Side-chain substitutions in a minibinder against HPr

The target was the phosphocarrier protein HPr from Gemmataceae.

Target sequence: MNTGTPHEPYRRAAIIINPNGLHMRPATTFAQLAAGVASDIIVWHGEKRANGKSLWDLIGLCALRGTELIVEADGPDAEVVVGQLVAILASPGDPD

Starting binder sequence: SSSFFSNEYSFEQQLKKFIRVMFDQLQEYKKSPDKDPDDKKDLKRFIKFNLKEFFDFFEKDADPEDQDAVETVKETTEFAFSQISD

Co-folded model of the target and the binder:
């Protein structure tokens, strides 16, 4: 559907602090939350683009500790959703 | 019932993509003029955790008749990674 007025997607940065990086467990939590909303969710690692609703796309970013990711949402409740998604990425994760 | 882990793409296809991404990251590390040993340690940890988690996910979903094939893929993958992380 492309008949509507363009609107600005909502974007926020997150820094990965989990020493294990954005591994499958936090990526699963991210993808499950993203799949539950109508908004399109995109995650950027530099120029690499990942579908935020795809676990495999997220793992493929290979986001290690210290990586900055940009979470982008376009759709209803984008600001709330992005806040929740950034919190997942910024989590310190499980102990070693 | 973790439905979004169901078979949209084959396990082997996704694991091969993951290994390619990890290999590319190791190559970039080796090419870096500023080789930080902590970056290598973080990458090895990431690969180790993801391999374990990948096989944990597929062990839950695999039919019994596929277990030998899953085990073969696991052993092959772990061997390939041990050759790289040396």

All structures and binding outcomes described here were computed, and none was measured.

The first candidate swapped in p.Arg45Tyr/p.Phe54Met and ended up a weaker predicted binder than the starting design, which remained the baseline. On the binder's second helix, Arg45 had hydrogen-bonded to the backbone of target Pro19, and Phe54 had rested against target Met24 and Trp56. The variant could not be placed reliably on HPr, so its contacts were unknown, and either substitution could have been responsible.

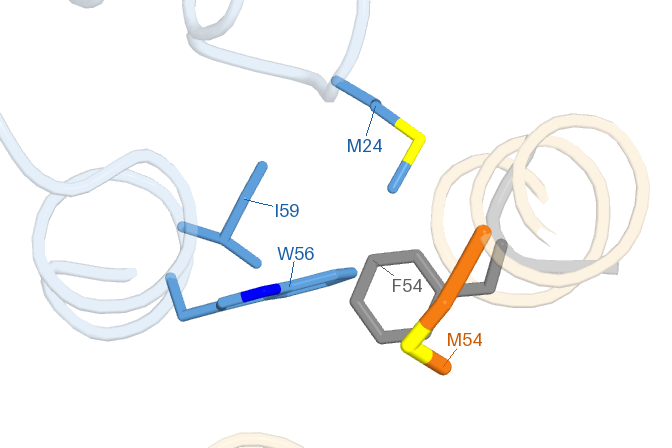
Binder substitution p.Phe54Met, with the old side chain in gray, the new one in orange, and target Met24, Trp56 and Ile59 in blue. The close-ups each come from a single predicted structure, whose polar contacts are dashed; the discussion ignores those that don't recur across predictions.

Candidate p.Asp42Arg/p.Glu75Lys, assessed against the target, showed essentially no change in predicted affinity and was set aside. Binder Asp42 had formed a salt bridge with target Arg65, whereas the arginine lay against target Leu64. Binder position 75 made no lasting contact in either form. The salt bridge appeared dispensable, although contacts that shifted elsewhere may have compensated for it.

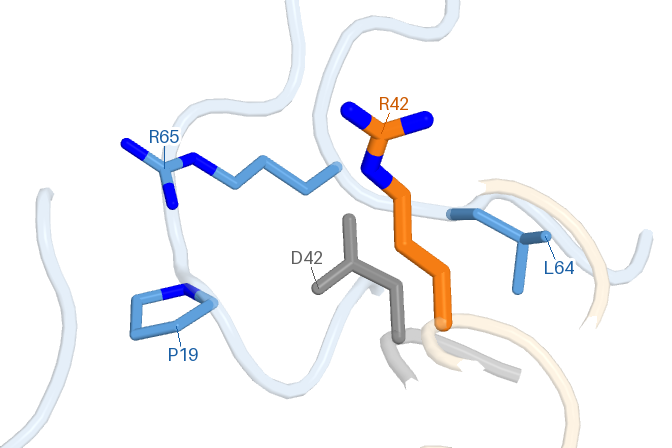
Binder substitution p.Asp42Arg with target Pro19, Leu64 and Arg65.

The next change was p.Gln14Ala/p.Arg45Lys, and the modelled hold on the target was neither tighter nor looser. Binder Ala14 only grazed target Trp56, against which the glutamine had packed, and Lys45 gave up the arginine's contacts with target Pro19 and Asn20. New contacts, including one between binder Lys17 and target Trp56, may have offset these losses. The baseline stood.

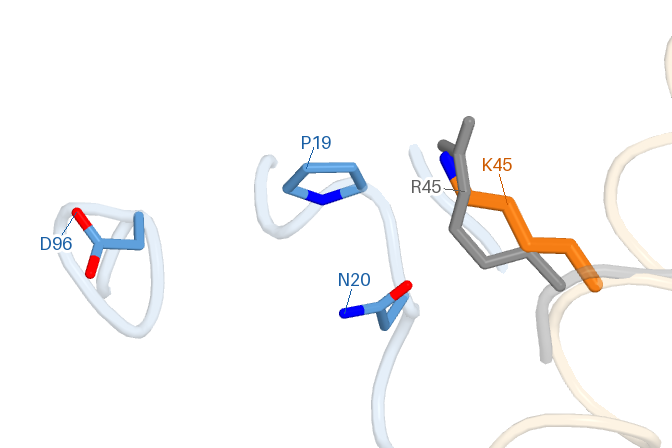
Binder substitution p.Arg45Lys with target Pro19, Asn20 and Asp96.

Relative to the baseline, p.Phe4Ala/p.Phe5Trp was predicted to leave complex formation unaffected. In the binder's N-terminal loop, position 4 moved from target Gln32 to Ala31, and position 5 from target Leu55 to Met24 and Thr28. The loop seemed able to trade one patch of surface for another without net benefit, and neither substitution was kept.

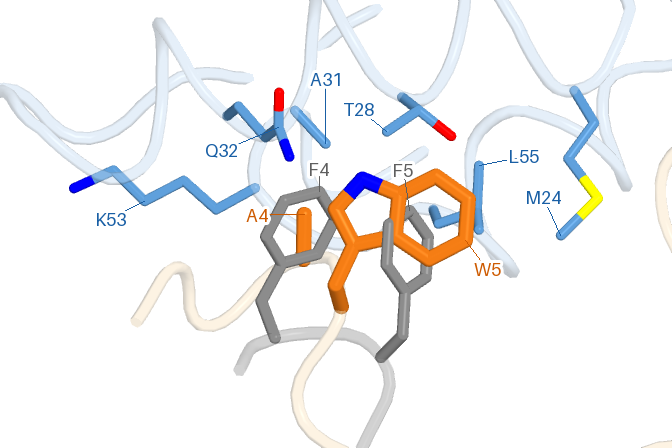
Binder substitutions p.Phe4Ala/p.Phe5Trp with target Met24, Thr28, Ala31, Gln32 and Leu55.

With p.Asp42Thr/p.Phe49Tyr/p.Glu53Tyr swapped in, predicted binding became weaker, and the candidate was dropped. Binder Asp42 had paired with target Arg65, Phe49 had touched target Asn20, and Glu53 had hydrogen-bonded to target His23 and the backbone of Met24. No dependable model of the new complex emerged. A bulky phenol would be unlikely to reproduce the hydrogen bonds of a carboxylate, but the three effects could not be separated.

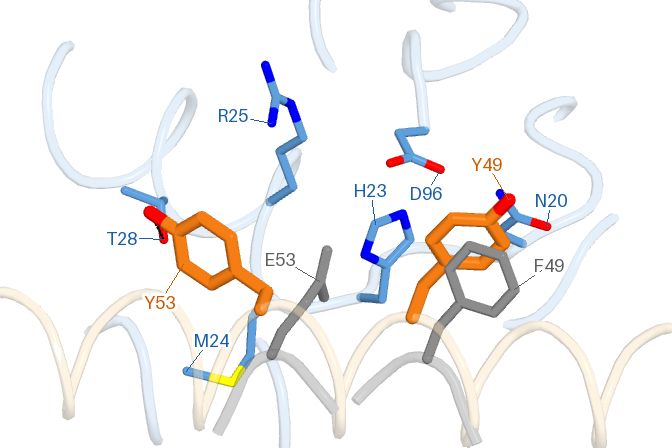
Binder substitutions p.Phe49Tyr/p.Glu53Tyr with target Asn20, His23, Met24 and Arg25.

Candidate p.Phe4Val/p.Gln14Asn showed a gain in computed affinity and became the baseline. Binder Val4 lay against target Thr28, whereas the phenylalanine had met Gln32. Binder Asn14, one methylene shorter than glutamine, replaced packing against target Trp56 with a hydrogen bond to it. Binder Phe5 also reached target Met24, and Lys17 reached target Trp56. The shorter amide may have been better placed to meet the indole, though the valine could also have contributed.

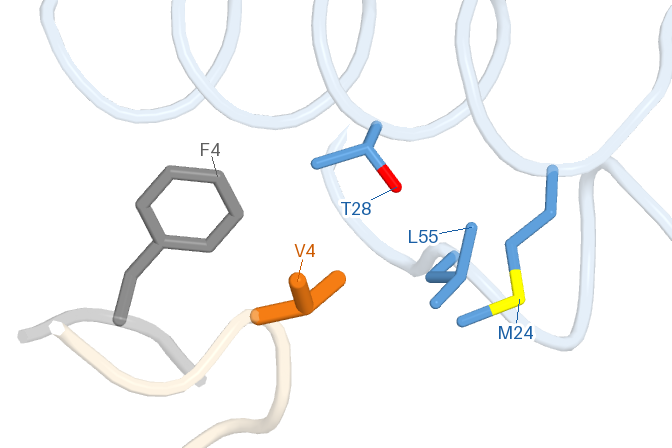
Binder substitution p.Phe4Val with target Met24, Thr28 and Leu55, the earlier binder superimposed on the new pose.

The change p.Leu43Tyr/p.Phe46Arg/p.Phe49Gln made the predicted hold far looser and was rejected. Binder Phe46 had nestled among target Leu22, His23, Cys62 and Leu64, flanked by binder Leu43 on target Leu64 and binder Phe49 on target Asn20 and His23. The variant had no well-defined binding position. Forcing a charge into the largely nonpolar site of binder residue 46 was a plausible cause, but was not tested alone.

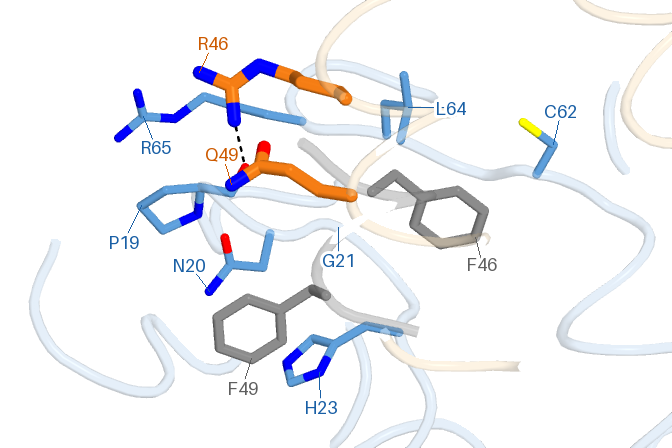
Binder substitutions p.Phe46Arg/p.Phe49Gln with target Asn20, His23, Cys62 and Leu64.

Compared with the baseline, p.Asp42Leu/p.Asp86Gln seemed in the model to leave complex formation unaffected, and it was not retained. Binder Leu42 kept the aspartate's contact with target Leu64 and exchanged the salt bridge to target Arg65 for packing. The binder's terminal residue 86 had no persistent partner before or after. Again, binder position 42 did not appear to need a negative charge.

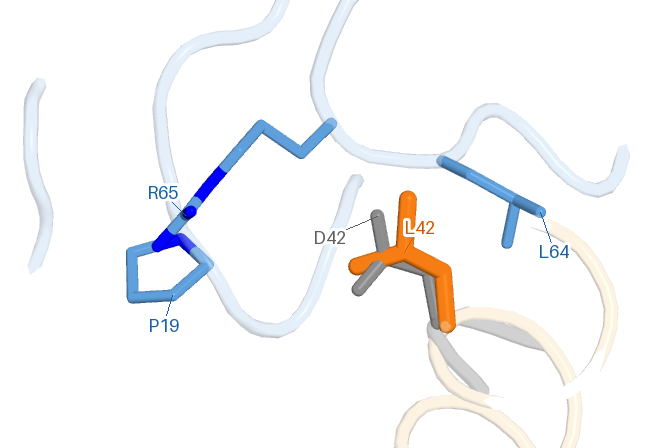
Binder substitution p.Asp42Leu with target Pro19, Leu64 and Arg65.

Swapping in p.Glu28Met/p.Phe49Ala gave a stronger predicted binder, and both substitutions were carried forward. On the binder's first helix, Glu28 had made no stable contact, but Met28 reached target Cys62, a suitable partner for a flexible, nonpolar side chain. Binder Ala49 still touched target Asn20 and His23, suggesting that the ring had been unnecessary, and binder Arg45 added packing against target Pro19. The gain could have come from either site or both.

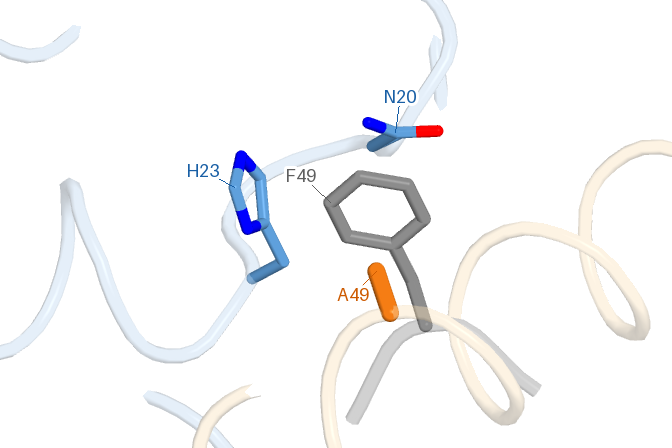
Binder substitution p.Phe49Ala with target Asn20 and His23.

Candidate p.Lys17Leu/p.Phe23Gly, evaluated against HPr, brought no appreciable change in predicted affinity, so the baseline was kept. Binder Leu17 leaned on target Trp56 as the lysine had, which suggested that the lysine's hydrocarbon stem mattered more than its charge. Binder position 23 did not engage the target as either phenylalanine or glycine.

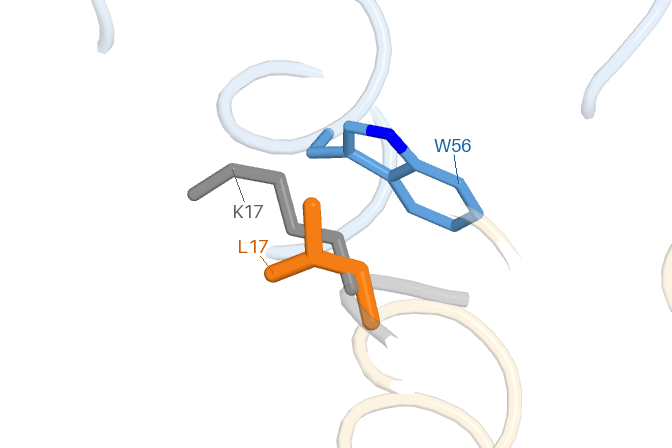
Binder substitution p.Lys17Leu with target Trp56.

After the change p.Asn14Glu/p.Phe46Leu, the computed hold was neither tighter nor looser, and the pair was not adopted. Binder Glu14 preserved the hydrogen bond to target Trp56. Binder Leu46 lost target Leu22 but retained His23, Cys62 and Leu64, while binder Val4 picked up target Ala31 and Gln32. Each replacement apparently conserved the useful chemistry: a hydrogen-bond acceptor at one site and a sizeable hydrophobic group at the other.

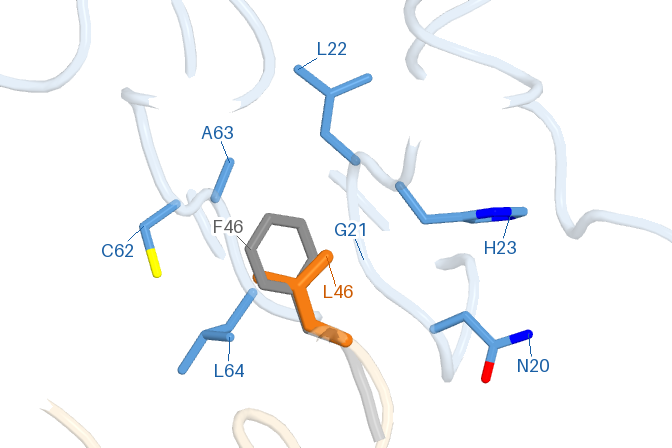
Binder substitution p.Phe46Leu with target Leu22, His23, Cys62 and Leu64.

Relative to the baseline, p.Asp24Ala/p.Gln25Phe/p.Asp42Arg was predicted to favor complex formation, and all three substitutions were adopted. Binder Gln25 had hydrogen-bonded to the backbone of target Ile59, whereas Phe25 packed against target Ile59 and Cys62. Binder Arg42 still touched target Leu64 and Arg65, although like charges now stood in place of a salt bridge, and binder position 24 remained without a partner. Since p.Asp42Arg had earlier been part of a neutral candidate, the new nonpolar packing was an attractive explanation, though it was not isolated here.

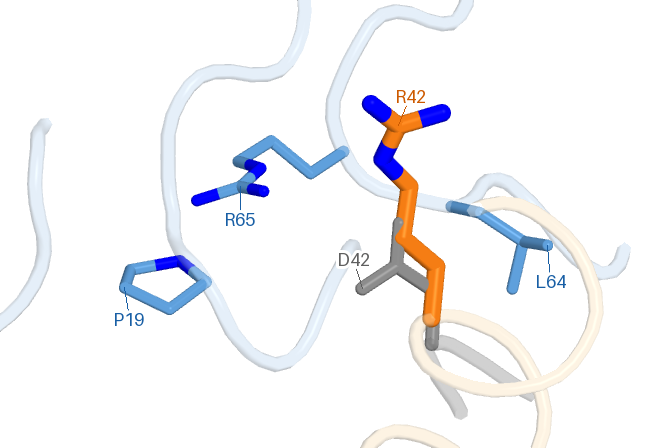
Binder substitution p.Asp42Arg with target Pro19, Leu64 and Arg65.

With p.Phe5Leu/p.Phe25His swapped in, the design ended up a weaker predicted binder, and the baseline stood. Binder Leu5 kept target Trp56 but no longer reached Leu55. Binder His25 still met target Ile59 and Cys62, while binder Phe46 lost touch with target Gly21. The cost may have reflected the smaller loop residue, a more polar ring on a nonpolar patch, or both.

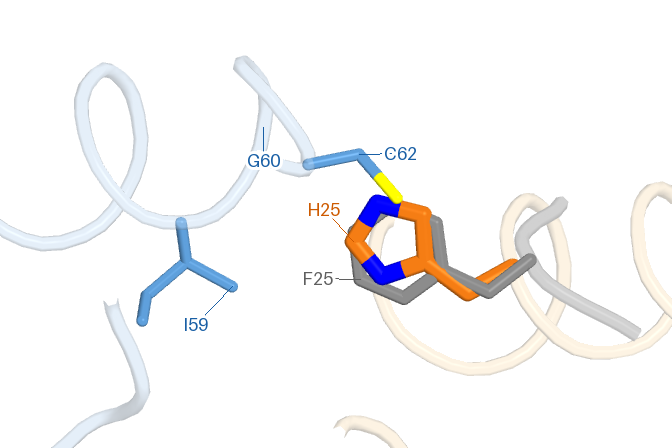
Binder substitution p.Phe25His with target Ile59, Gly60 and Cys62.

Candidate p.Asn14Gln/p.Phe25Leu/p.Phe46Ser showed a large loss in computed affinity and was discarded. Binder Gln14 touched target Trp56 without the hydrogen bond, and binder Leu25 kept target Cys62 but lost Ile59. Binder Ser46 hydrogen-bonded to the backbone of target Asn20, giving up the phenylalanine's packing against target Gly21, Leu22, His23, Cys62 and Leu64. The new polar contact presumably could not repay the combined losses.

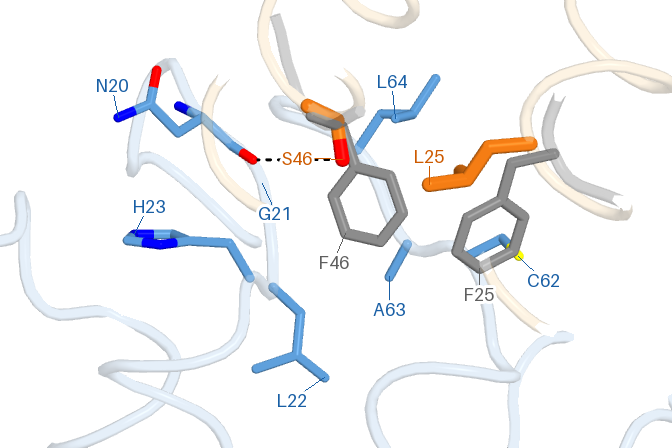
Binder substitutions p.Phe25Leu/p.Phe46Ser with target Asn20, Leu22, His23, Cys62 and Leu64.

The change p.Arg42Leu/p.Phe46His left the modelled hold far looser and was not kept. Binder Arg42 had lain along target Leu64 and Arg65, next to the site filled by binder Phe46, but the variant yielded no trustworthy arrangement for comparison. Because leucine had been tolerated at binder position 42, suspicion fell on the histidine, whose smaller, more polar ring may have been a poor substitute for phenylalanine.

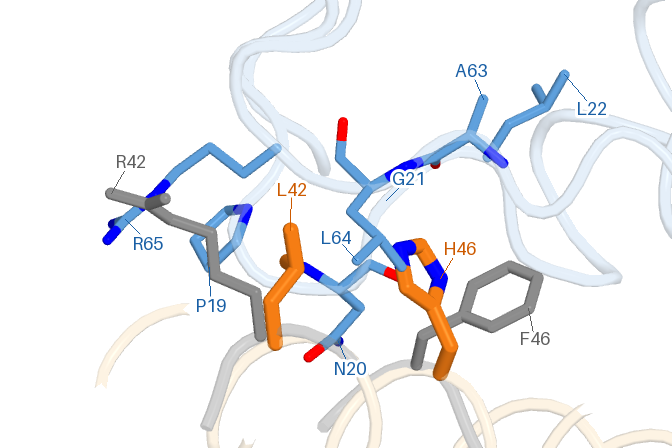
Binder substitutions p.Arg42Leu/p.Phe46His, superimposed on the earlier pose, with target Gly21, Leu22, Leu64 and Arg65.

Against the baseline, p.Ser2Asn/p.Phe54Met was predicted to disfavor complex formation, and it too was dropped. Binder Ser2 had only brushed target Gln32, and Asn2 had no regular partner. Binder Met54 retained target Met24, Trp56 and Ile59 but lost the phenylalanine's contact with Leu55. Both candidates containing this methionine had now fared worse, suggesting that a broad, rigid ring covered this hydrophobic surface better.

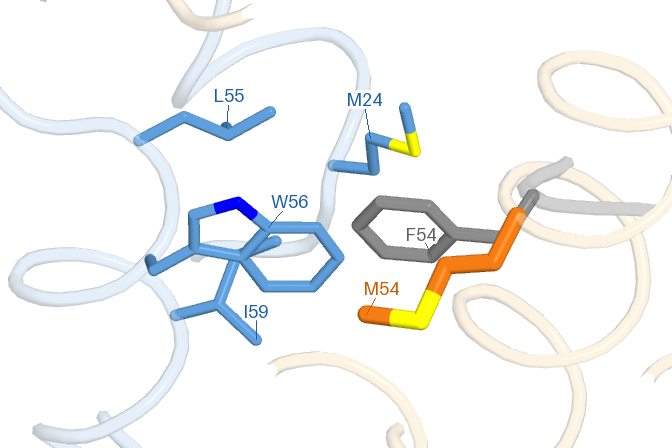
Binder substitution p.Phe54Met with target Met24, Leu55, Trp56 and Ile59.

Swapping in p.Phe46His/p.Glu53Arg produced a far weaker predicted binder, leaving the baseline in place. The complex was too uncertain for new contacts to be read. Histidine again replaced the binder's well-packed Phe46, while arginine reversed the charge of binder Glu53 and removed the carboxylate that had bonded to target His23 and the Met24 backbone. Either disruption might have sufficed.

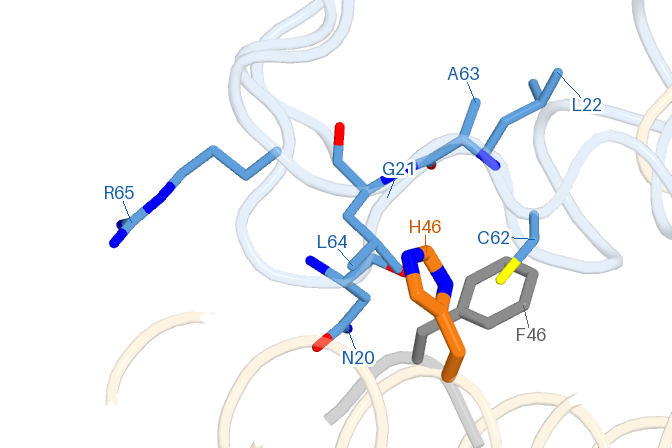
Binder substitution p.Phe46His, superimposed on the earlier pose, with target Gly21, Leu22, Cys62 and Leu64.

Candidate p.Ser3Ala/p.Asn14Trp, assessed against the target, showed a large loss in predicted affinity and was rejected. Binder position 3 lost only a glancing contact with target Gln32. Binder Trp14 packed against target Leu55 and Trp56 but lacked the asparagine's hydrogen bond, and binder Phe5 lost its own contact with target Trp56. Since alanine had been tolerated at binder position 14 in an earlier background, crowding by the large indole may have mattered in addition to the missing bond.

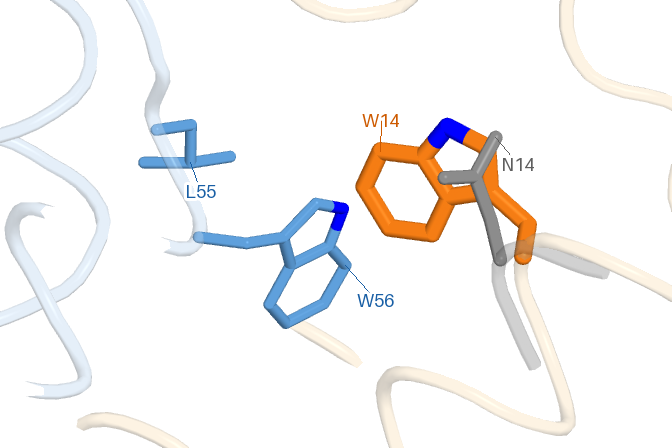
Binder substitution p.Asn14Trp with target Leu55 and Trp56.

The best design overall therefore carried p.Phe4Val/p.Gln14Asn/p.Asp24Ala/p.Gln25Phe/p.Glu28Met/p.Asp42Arg/p.Phe49Ala. It was predicted to bind far better than the starting design, and its interface was modelled with confidence.

Final binder sequence: SSSVFSNEYSFEQNLKKFIRVMFAFLQMYKKSPDKDPDDKKRLKRFIKANLKEFFDFFEKDADPEDQDAVETVKETTEFAFSQISD

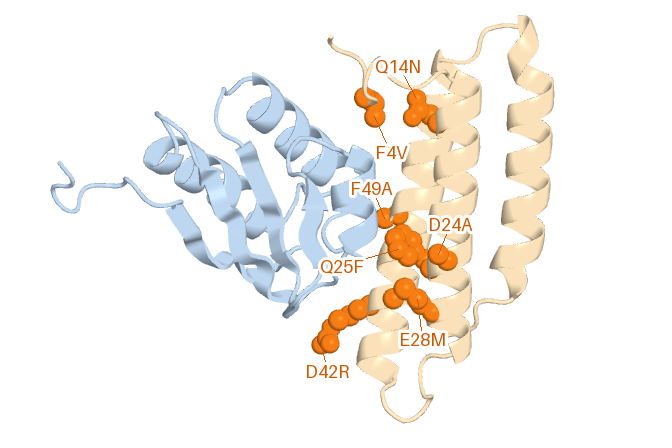
The whole final complex, with the target in pale blue, the binder in pale orange, and side chains that differ from the start as orange spheres.

Taken together, the predictions favored broad nonpolar contact supported by well-placed hydrogen bonds, although substitutions were always made in groups and individual roles remained inferences. On the binder's second helix, they favored phenylalanine at position 46, with leucine tolerated, against target His23, Cys62 and Leu64, and phenylalanine at position 54 across target Met24, Leu55, Trp56 and Ile59. Binder Glu53 and Asn50 supplied hydrogen bonds around target His23 and Met24. On the first helix, the preferred residues were a compact hydrogen-bonding side chain such as Asn14 facing target Trp56, and the hydrophobic Phe25 and Met28 near target Cys62. The binder's loop fared best with Val4 and Phe5, alanine sufficed at position 49, and position 42 accepted acidic, basic or nonpolar side chains.

The predictions argued against polar or charged residues at binder position 46, tyrosine or arginine at 53, methionine at 54, tryptophan at 14 and, less certainly, replacing the phenylalanines at 5 and 25.